# A helical minibinder against a Pseudonocardiales phosphopeptide-binding protein

The binder covered a surface made mostly of loops, with a short helical stretch at one edge, on a phosphopeptide-binding protein from Pseudonocardiales. Aromatic and proline rings lay there among small polar side chains and arginines, facing two helices of the 67-residue binder. All structures and outcomes described here are model predictions, untested by experiment.

Target sequence: MASDIAESCPGCSELRIGLFCERCGHCFAAASPSAPPPSWCAVIAPDRDYFEGSRTDSERFTFPASSPARSVALRGELARIGRRSGSRGTIPEIDLSDPPADPGVSREHARLLAQPDGTWAVIDDGSTNGTYVNGGSQRIPAHQQIALADGDHVHLGVWTTITVRRDSDHPRSAGSAG

Starting binder: NNSFKSKKRRRRRELREAIRNIRDELKLLMEKLQKATSPEQKEDIMEDIEDLMKMLIQLIKELKKAQ

Folding the sequences together gives this model.
């Protein structure tokens, strides 16, 4: 157990006891790539161009007066997009229930799914009003994966656009005040 | 120089706008429900209507508190 203590964990300097660092979980296997995987985020904001396009009844609705963009980190393999559902006991990772709530968004509207190559795809989950990509004129087919590139736009509801971005400024010191 | 009254007026305006938008979407959903032909489509539309009705009730409560 302790007899192989010549090697230290590169992340936390703890002495190696086995194949994994018991302090931080680092894998000592040589087959792992040294580069960190890319980080992605979803930037959510009302989108006036989408709102005023032919897909929405912009004359019936009022574009929200005060709606700052917000960002959600895309972690793990799945981010659901929709509204909170008490009856189903679900809270989506991209929760569009908060004001100004977009009334055209379904409970289970869409999801973002991590791909084996480190990119993301969007899947419409049978939404009532559909999901559109990059200003497209036709809703994407339900239940089919649509690959997204860095900077792609996903449109849903009356005014909502989610921009999927690869983070170039990945915070290595997450939690700093800066 | 944010005043308490200025924040209350903005909150009330935002609530009224949200209520109006939900009412208008409900009208569109009811039209879609009448035209829906598959039971699955009808069920999905009814779920959206249910959610919007719950949101509407909550927003009306919030508007009463903001008066």
């Amino acid at each position: 157990m302790a007899s192989d203590i010549a090697e230290s964990c590169p992340g936390c300097s703890e002495l190696r006891i086995g194949l994994f660092c018991e302090r931080c979980g680092h894998c000592f296997a040589a087959a792992s790539p040294s580069a960190p995987p890319p980080s992605w985020c979803a930037v959510i904001a009302p989108d006036r161009d989408y709102f005023e396009g032919s897909r929405t009844d912009s004359e019936r609705f009022t574009f929200p007066a005060s709606s700052p963009a917000r960002s959600v980190a895309l972690r793990g393999e799945l981010a659901r997009i929709g509204r909170r559902s008490g009856s189903r006991g679900t809270i989506p990772e991209i929760d569009l229930s908060d004001p100004p709530a977009d009334p055209g968004v379904s409970r289970e509207h869409a999801r973002l799914l991590a791909q084996p190559d480190g990119t993301w795809a969007v899947i419409d989950d049978g939404s009532t009003n559909g999901t559109y990509v990059n200003g497209g004129s036709q809703r994407i087919p339900a239940h089919q994966q649509i690959a997204l590139a860095d900077g792609d736009h996903v449109h849903l509801g009356v005014w909502t656009t989610i921009t999927v971005r690869r983070d170039s400024d990945h915070p290595r010191s997450a939690g700093s005040a800066g | 120089n944010n005043s308490f009254k200025s924040k209350k007026r903005r909150r009330r305006r935002e609530l009224r706008e949200a209520i109006r938008n939900i009412r208008d979407e409900l009208k569109l959903l009811m039209e879609k429900l009448q035209k829906a032909t598959s039971p699955e489509q009808k069920e999905d539309i009814m779920e959206d209507i249910e959610d919007l009705m719950k949101m509407l009730i909550q927003l009306i409560k919030e508007l009463k508190k903001a008066q």

Each round made replacements in the binder and compared the result with the running best, initially the starting design.

## Round 1

Isoleucine went in place of Lys32, a first-helix residue hydrogen-bonded to the target's Asn129. The replacement was predicted to be neutral and was not kept. Isoleucine rested against the target's Thr128, suggesting that a nonpolar contact could stand in for the hydrogen bond.

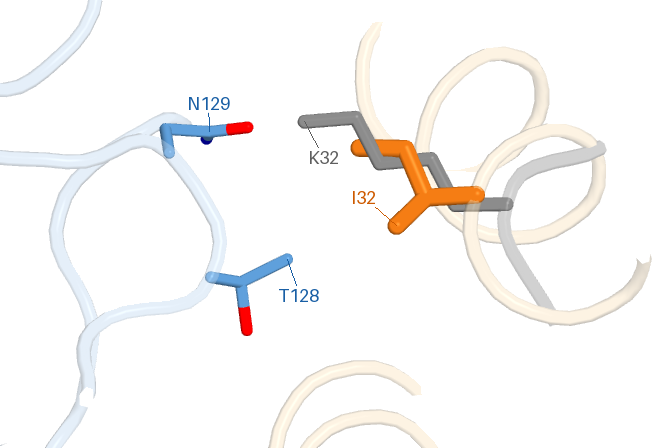
Isoleucine in place of Lys32 near Thr128 and Asn129, with the old side chain gray, the new one orange and target residues blue. In every panel, a dashed line is a polar contact in that particular model; the text follows the consensus of the predictions, so the two can differ.

## Round 2

Threonine in place of Lys32 came with leucine in place of Asp48, on the second helix. The lysine bonded to the target's Asn129, the aspartate to its Ser106 and Thr128. Computed binding went down sharply, and no reliable complex emerged. Leucine cannot accept hydrogen bonds from those hydroxyl-bearing residues, a plausible cause, though not isolated here.

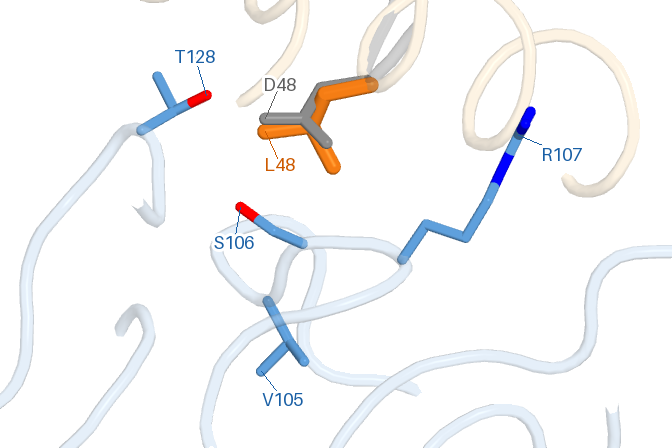
Leucine in place of Asp48, overlaid on the earlier pose near the target's Ser106 and Thr128.

## Round 3

Asparagine went in place of Leu52, which lay against the target's Pro103 from the second helix. This design was predicted to bind far better and became the running best. Asparagine kept the proline contact and added hydrogen bonds to its backbone and to the target's Arg83. The amide probably satisfied polar groups that leucine could only cover.

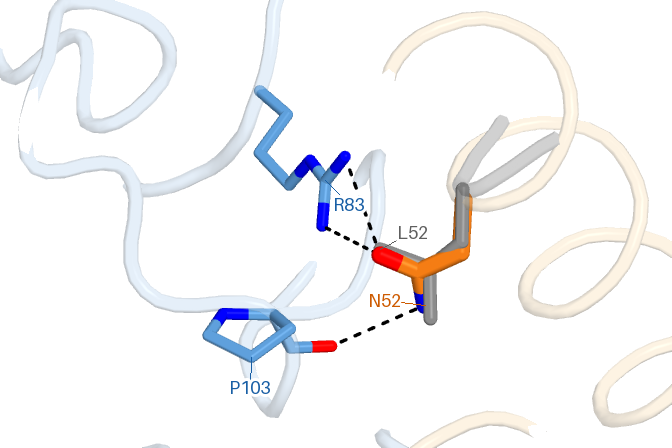
Asparagine in place of Leu52, with the target's Arg83 and Pro103.

## Round 4

Tryptophan was tried in place of Met55, a second-helix residue that only grazed the target's Arg83, Ser97 and Ala101. The replacement was computed to be strongly unfavorable. The indole did settle against the target's Ala101 and Pro103, so the contacts offered no clear explanation.

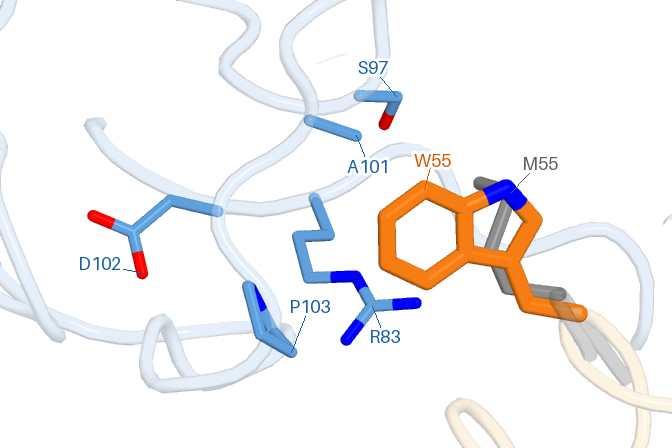
Tryptophan in place of Met55, near the target's Arg83, Ser97, Ala101 and Pro103.

## Round 5

Leucine went in place of Asn21, which reached from the first helix to the target's Phe61 and Trp159 and hydrogen-bonded to its Thr62 backbone. The variant was far inferior by the score and could not be placed with confidence. Despite the aromatic neighbors, the backbone bond probably mattered more than added hydrophobicity.

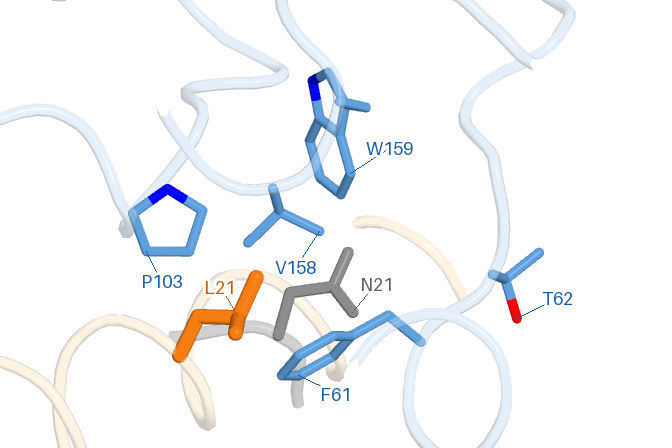
Leucine in place of Asn21, with the target's Phe61, Thr62 and Trp159.

## Round 6

Asparagine was put in place of Glu25, a first-helix residue lying against the target's Phe61, Pro103 and Gly104 and bonded to its Asn129. Computed binding fell steeply, leaving the docking uncertain. The shorter side chain may have failed to span this patch.

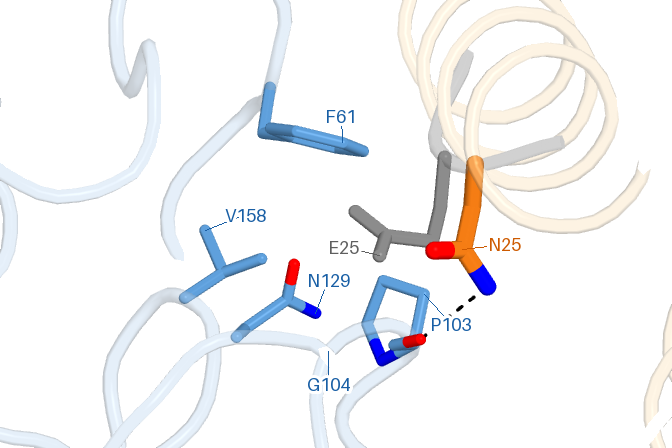
Asparagine in place of Glu25, near the target's Phe61, Pro103, Gly104 and Asn129.

## Round 7

Next came glutamine in place of Glu25, with the same target contacts at stake. It was predicted to be highly deleterious, and no dependable pose was found. Glutamine matches glutamate in length, so reach alone could not be the explanation; a neutral amide apparently suited this spot poorly.

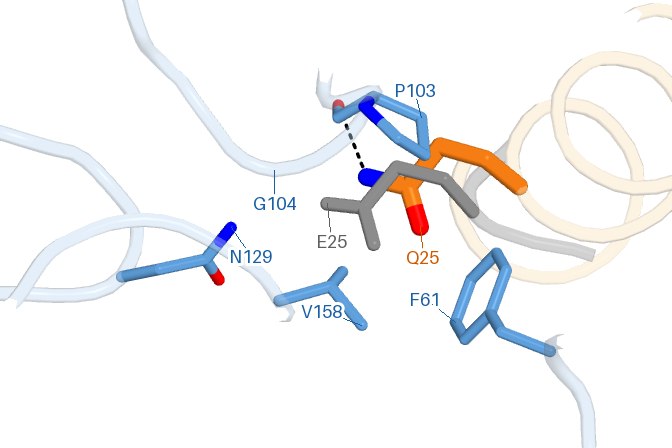
Glutamine in place of Glu25, near the target's Phe61, Pro103, Gly104 and Asn129.

## Round 8

Serine in place of Glu25 put a small hydroxyl where glutamate had met the target's Phe61, Pro103, Gly104 and Asn129. The design was predicted to bind much worse. Serine only brushed the two rings, and the binder shifted, its Leu28 leaving the target's Phe61. New contacts elsewhere apparently could not compensate for the underfilled patch.

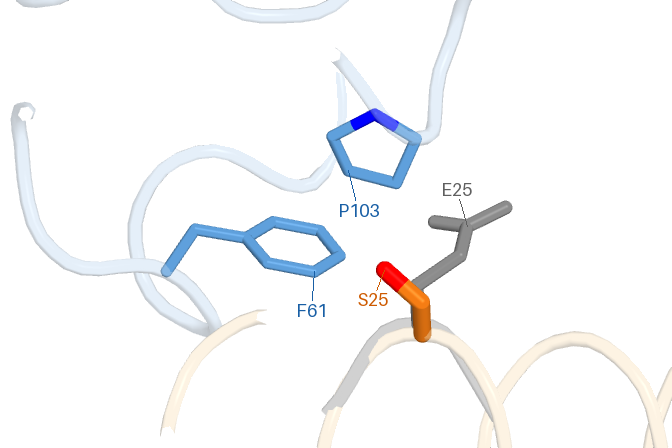
Serine in place of Glu25 near the target's Phe61 and Pro103, with the old binder overlaid on the new pose.

## Round 9

Proline went in place of Leu29, which leaned on the target's Thr128. This was computed to be very unfavorable, and the binder's position became uncertain. Proline lacks a backbone amide hydrogen and probably disturbed the first helix, besides removing the leucine contact.

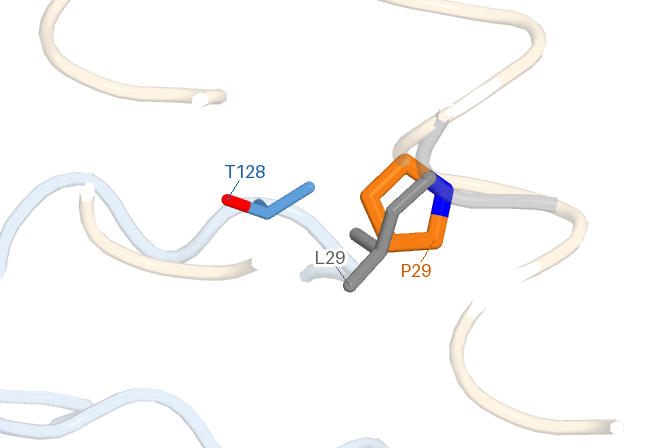
Proline in place of Leu29, overlaid on the earlier pose beside the target's Thr128.

## Round 10

The first helix received asparagine in place of Glu17 and methionine in place of Asn21. Both old residues met the target's Thr62, and Asn21 also touched its Phe61 and Trp159. Computed binding dropped heavily, with no convincing complex. Methionine, like leucine, cannot reproduce the backbone hydrogen bond, though either replacement could have been responsible.

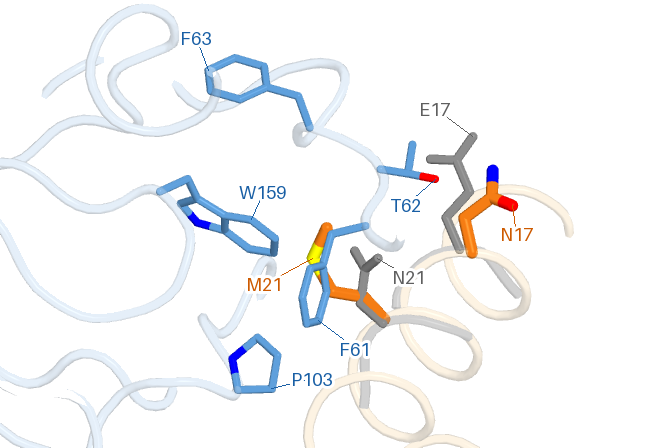
Asparagine in place of Glu17 and methionine in place of Asn21, overlaid on the earlier pose near the target's Phe61, Thr62 and Trp159.

## Round 11

Threonine in place of Asp44 accompanied glycine in place of Asp48, both on the second helix. Asp44 skimmed the target's Gly126 and Thr128, while Asp48 bonded to its Ser106 and Thr128. The pair proved far inferior by the score and gave no trustworthy pose. Glycine removes those bonds and tends to loosen helices, making it the likelier cause.

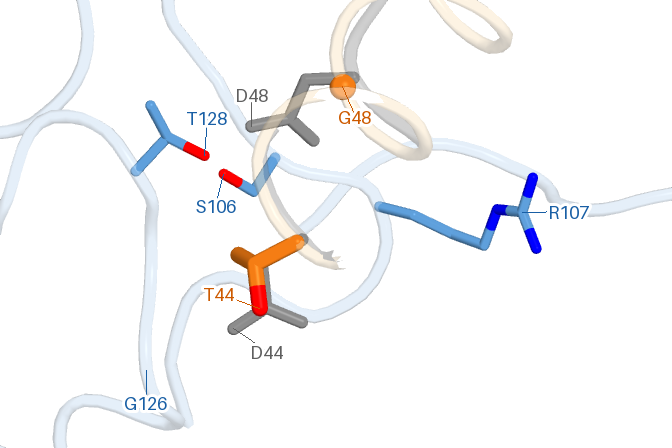
Threonine in place of Asp44 and glycine in place of Asp48, overlaid on the earlier pose near the target's Ser106, Gly126 and Thr128.

## Round 12

Serine went in place of Leu29, beside the target's Thr128, and methionine in place of Asn52, which bonded to its Arg83 and Pro103. Together they were predicted to be strongly deleterious, and docking was unreliable. Losing the leucine's bulk, the amide's hydrogen bonds, or both could explain this.

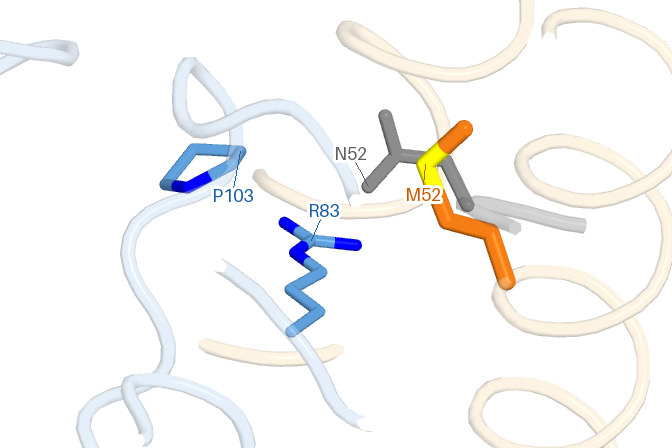
Methionine in place of Asn52, with the target's Arg83 and Pro103.

## Round 13

Aspartate was tried in place of Glu17, which touched the target's Thr62. Computed binding went up, and this design became the running best. The shorter acid kept that contact and no new one appeared, so the reason for the gain was unclear.

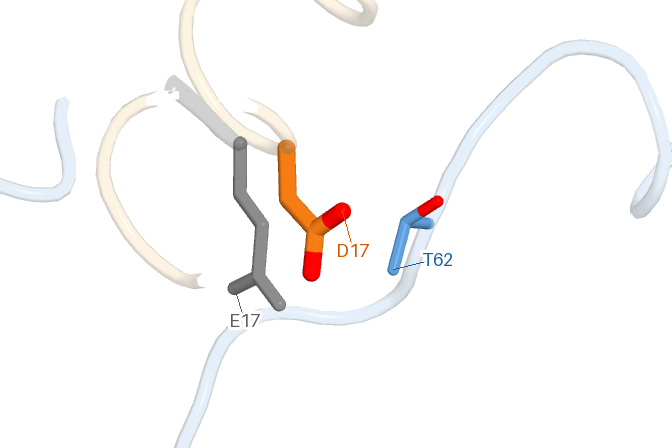
Aspartate in place of Glu17, beside the target's Thr62.

## Round 14

Arginine in place of Glu25 was paired with phenylalanine in place of Leu28. Glu25 by now also formed a salt bridge with the target's Arg55, while Leu28 lay against its Arg60 and Phe61. The variant was predicted to bind far worse and lacked a credible pose. Charge repulsion or crowding by the ring could have been responsible.

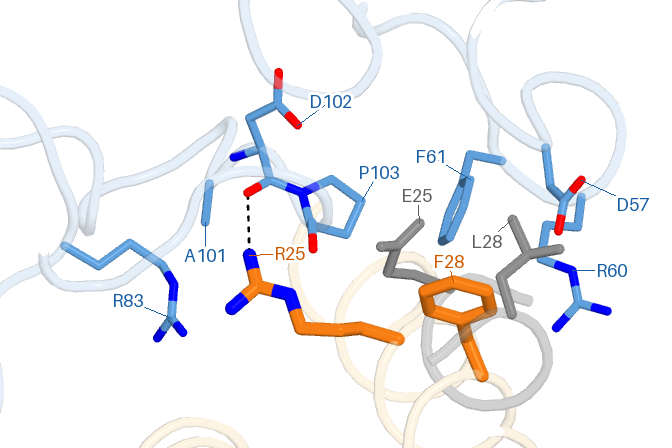
Arginine in place of Glu25 and phenylalanine in place of Leu28, near the target's Arg60, Phe61 and Pro103.

## Round 15

Asparagine went in place of Lys32, which met the target's Thr128 and Asn129, and aspartate in place of Glu47, a second-helix residue bridging to its Arg88 and touching its Arg107. The combination was computed to be markedly unfavorable. Asn32 hardly reached its neighbors, and Asp47 formed a salt bridge with Arg107 but lost Arg88. Shortening either side chain may have been costly.

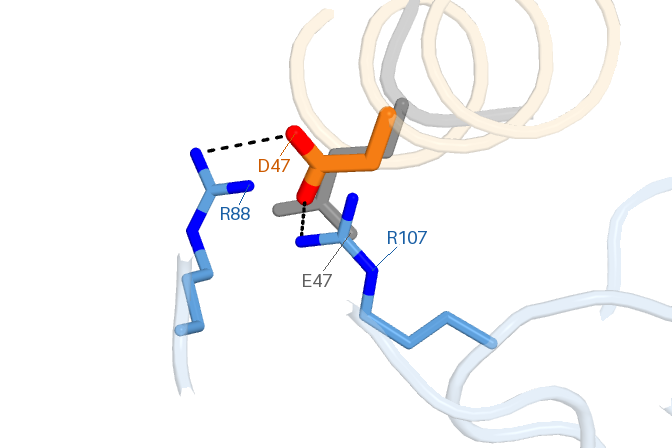
Aspartate in place of Glu47, with the target's Arg88 and Arg107.

## Round 16

Aspartate in place of Glu25 came with methionine in place of Leu29. The glutamate contacted the target's Arg55, Phe61, Pro103, Gly104 and Asn129, the leucine its Thr128. Computed binding went far down, and no well-defined complex resulted. Aspartate kept the charge but perhaps lacked the reach, although methionine's share was unknown.

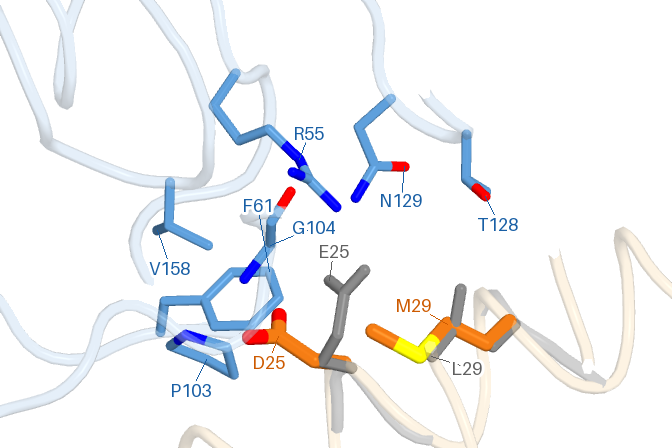
Aspartate in place of Glu25 and methionine in place of Leu29, overlaid on the earlier pose near the target's Arg55, Phe61, Pro103 and Thr128.

## Round 17

Methionine went in place of Glu25, with its polar links to the target's Arg55 and Asn129, and arginine in place of Asp44, which scarcely met the target's Gly126 and Thr128. The design was superior by the score and became the running best. Met25 lost those links but still covered the target's Phe61, Pro103 and Gly104, while Arg44 hydrogen-bonded to the backbone of its Glu108 and Asp125. A flexible nonpolar chain plausibly suited the rings, and arginine's length the backbone carbonyls, but neither replacement was tested alone.

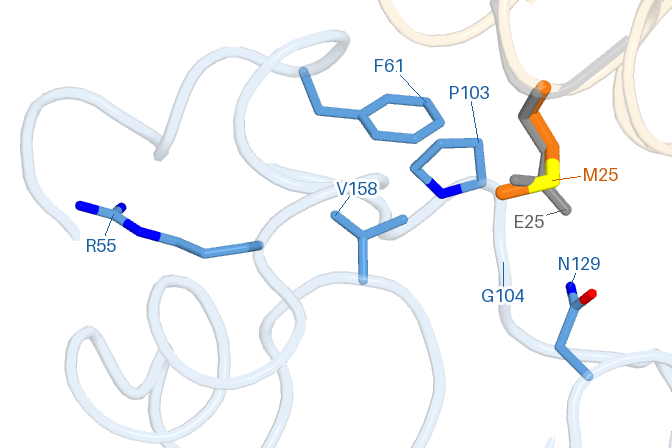
Methionine in place of Glu25, near the target's Arg55, Phe61, Pro103, Gly104 and Asn129.

## Round 18

The first helix took lysine in place of Arg13, which had no persistent target contact, and glycine in place of Asp24, which touched the target's Phe61. The pair was predicted to be neutral and was not kept. Lys13 also stayed clear of the target, and Gly24 only grazed its Arg60 and Phe61, suggesting that both old side chains were peripheral.

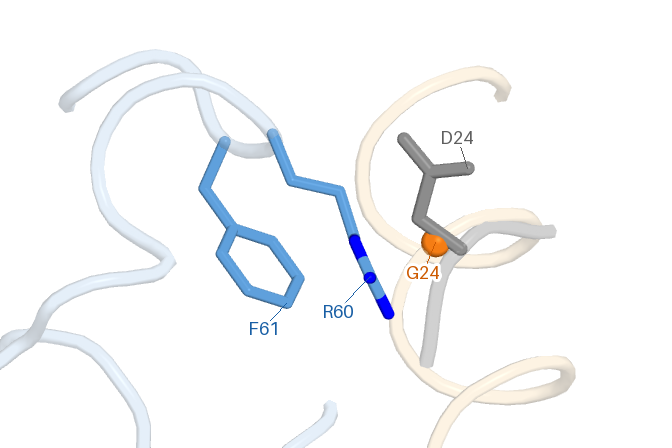
Glycine in place of Asp24, near the target's Arg60 and Phe61.

## The final design

The best design overall came from round 17 and differed from the start by Asp17, Met25, Arg44 and Asn52. It was predicted to bind far better than the starting binder, with a confidently modelled interface.

Final binder: NNSFKSKKRRRRRELRDAIRNIRDMLKLLMEKLQKATSPEQKERIMEDIEDNMKMLIQLIKELKKAQ

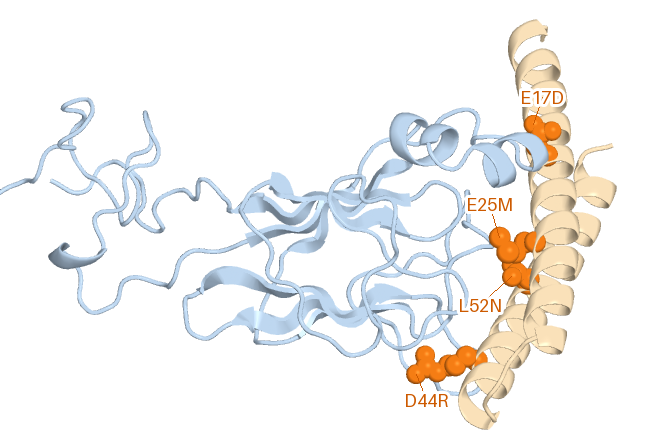
The final complex, with the target pale blue, the binder pale orange and side chains that differ from the start as orange spheres.

## What this target wants

On the binder's first helix, the predictions favored aspartate at 17 and asparagine at 21, both beside the target's Thr62. Position 25 had to cover the target's Phe61, Pro103 and Gly104: glutamate served, as did methionine alongside Arg44. Leucine at 29 and lysine or isoleucine at 32 suited the region around the target's Thr128.

On the second helix, they favored polar partners: asparagine at 52 for the target's Arg83 and Pro103 backbone, aspartate at 48 for its Ser106 and Thr128, and, with Met25, arginine at 44 for its backbone carbonyls. The binder's Glu47, Glu50 and Asp51 gathered around the target's Arg107.

The predictions argued against leucine at 21, short side chains or glutamine at 25, proline at 29 and tryptophan at 55. Less directly, they discouraged giving up the hydrogen bonds at 48.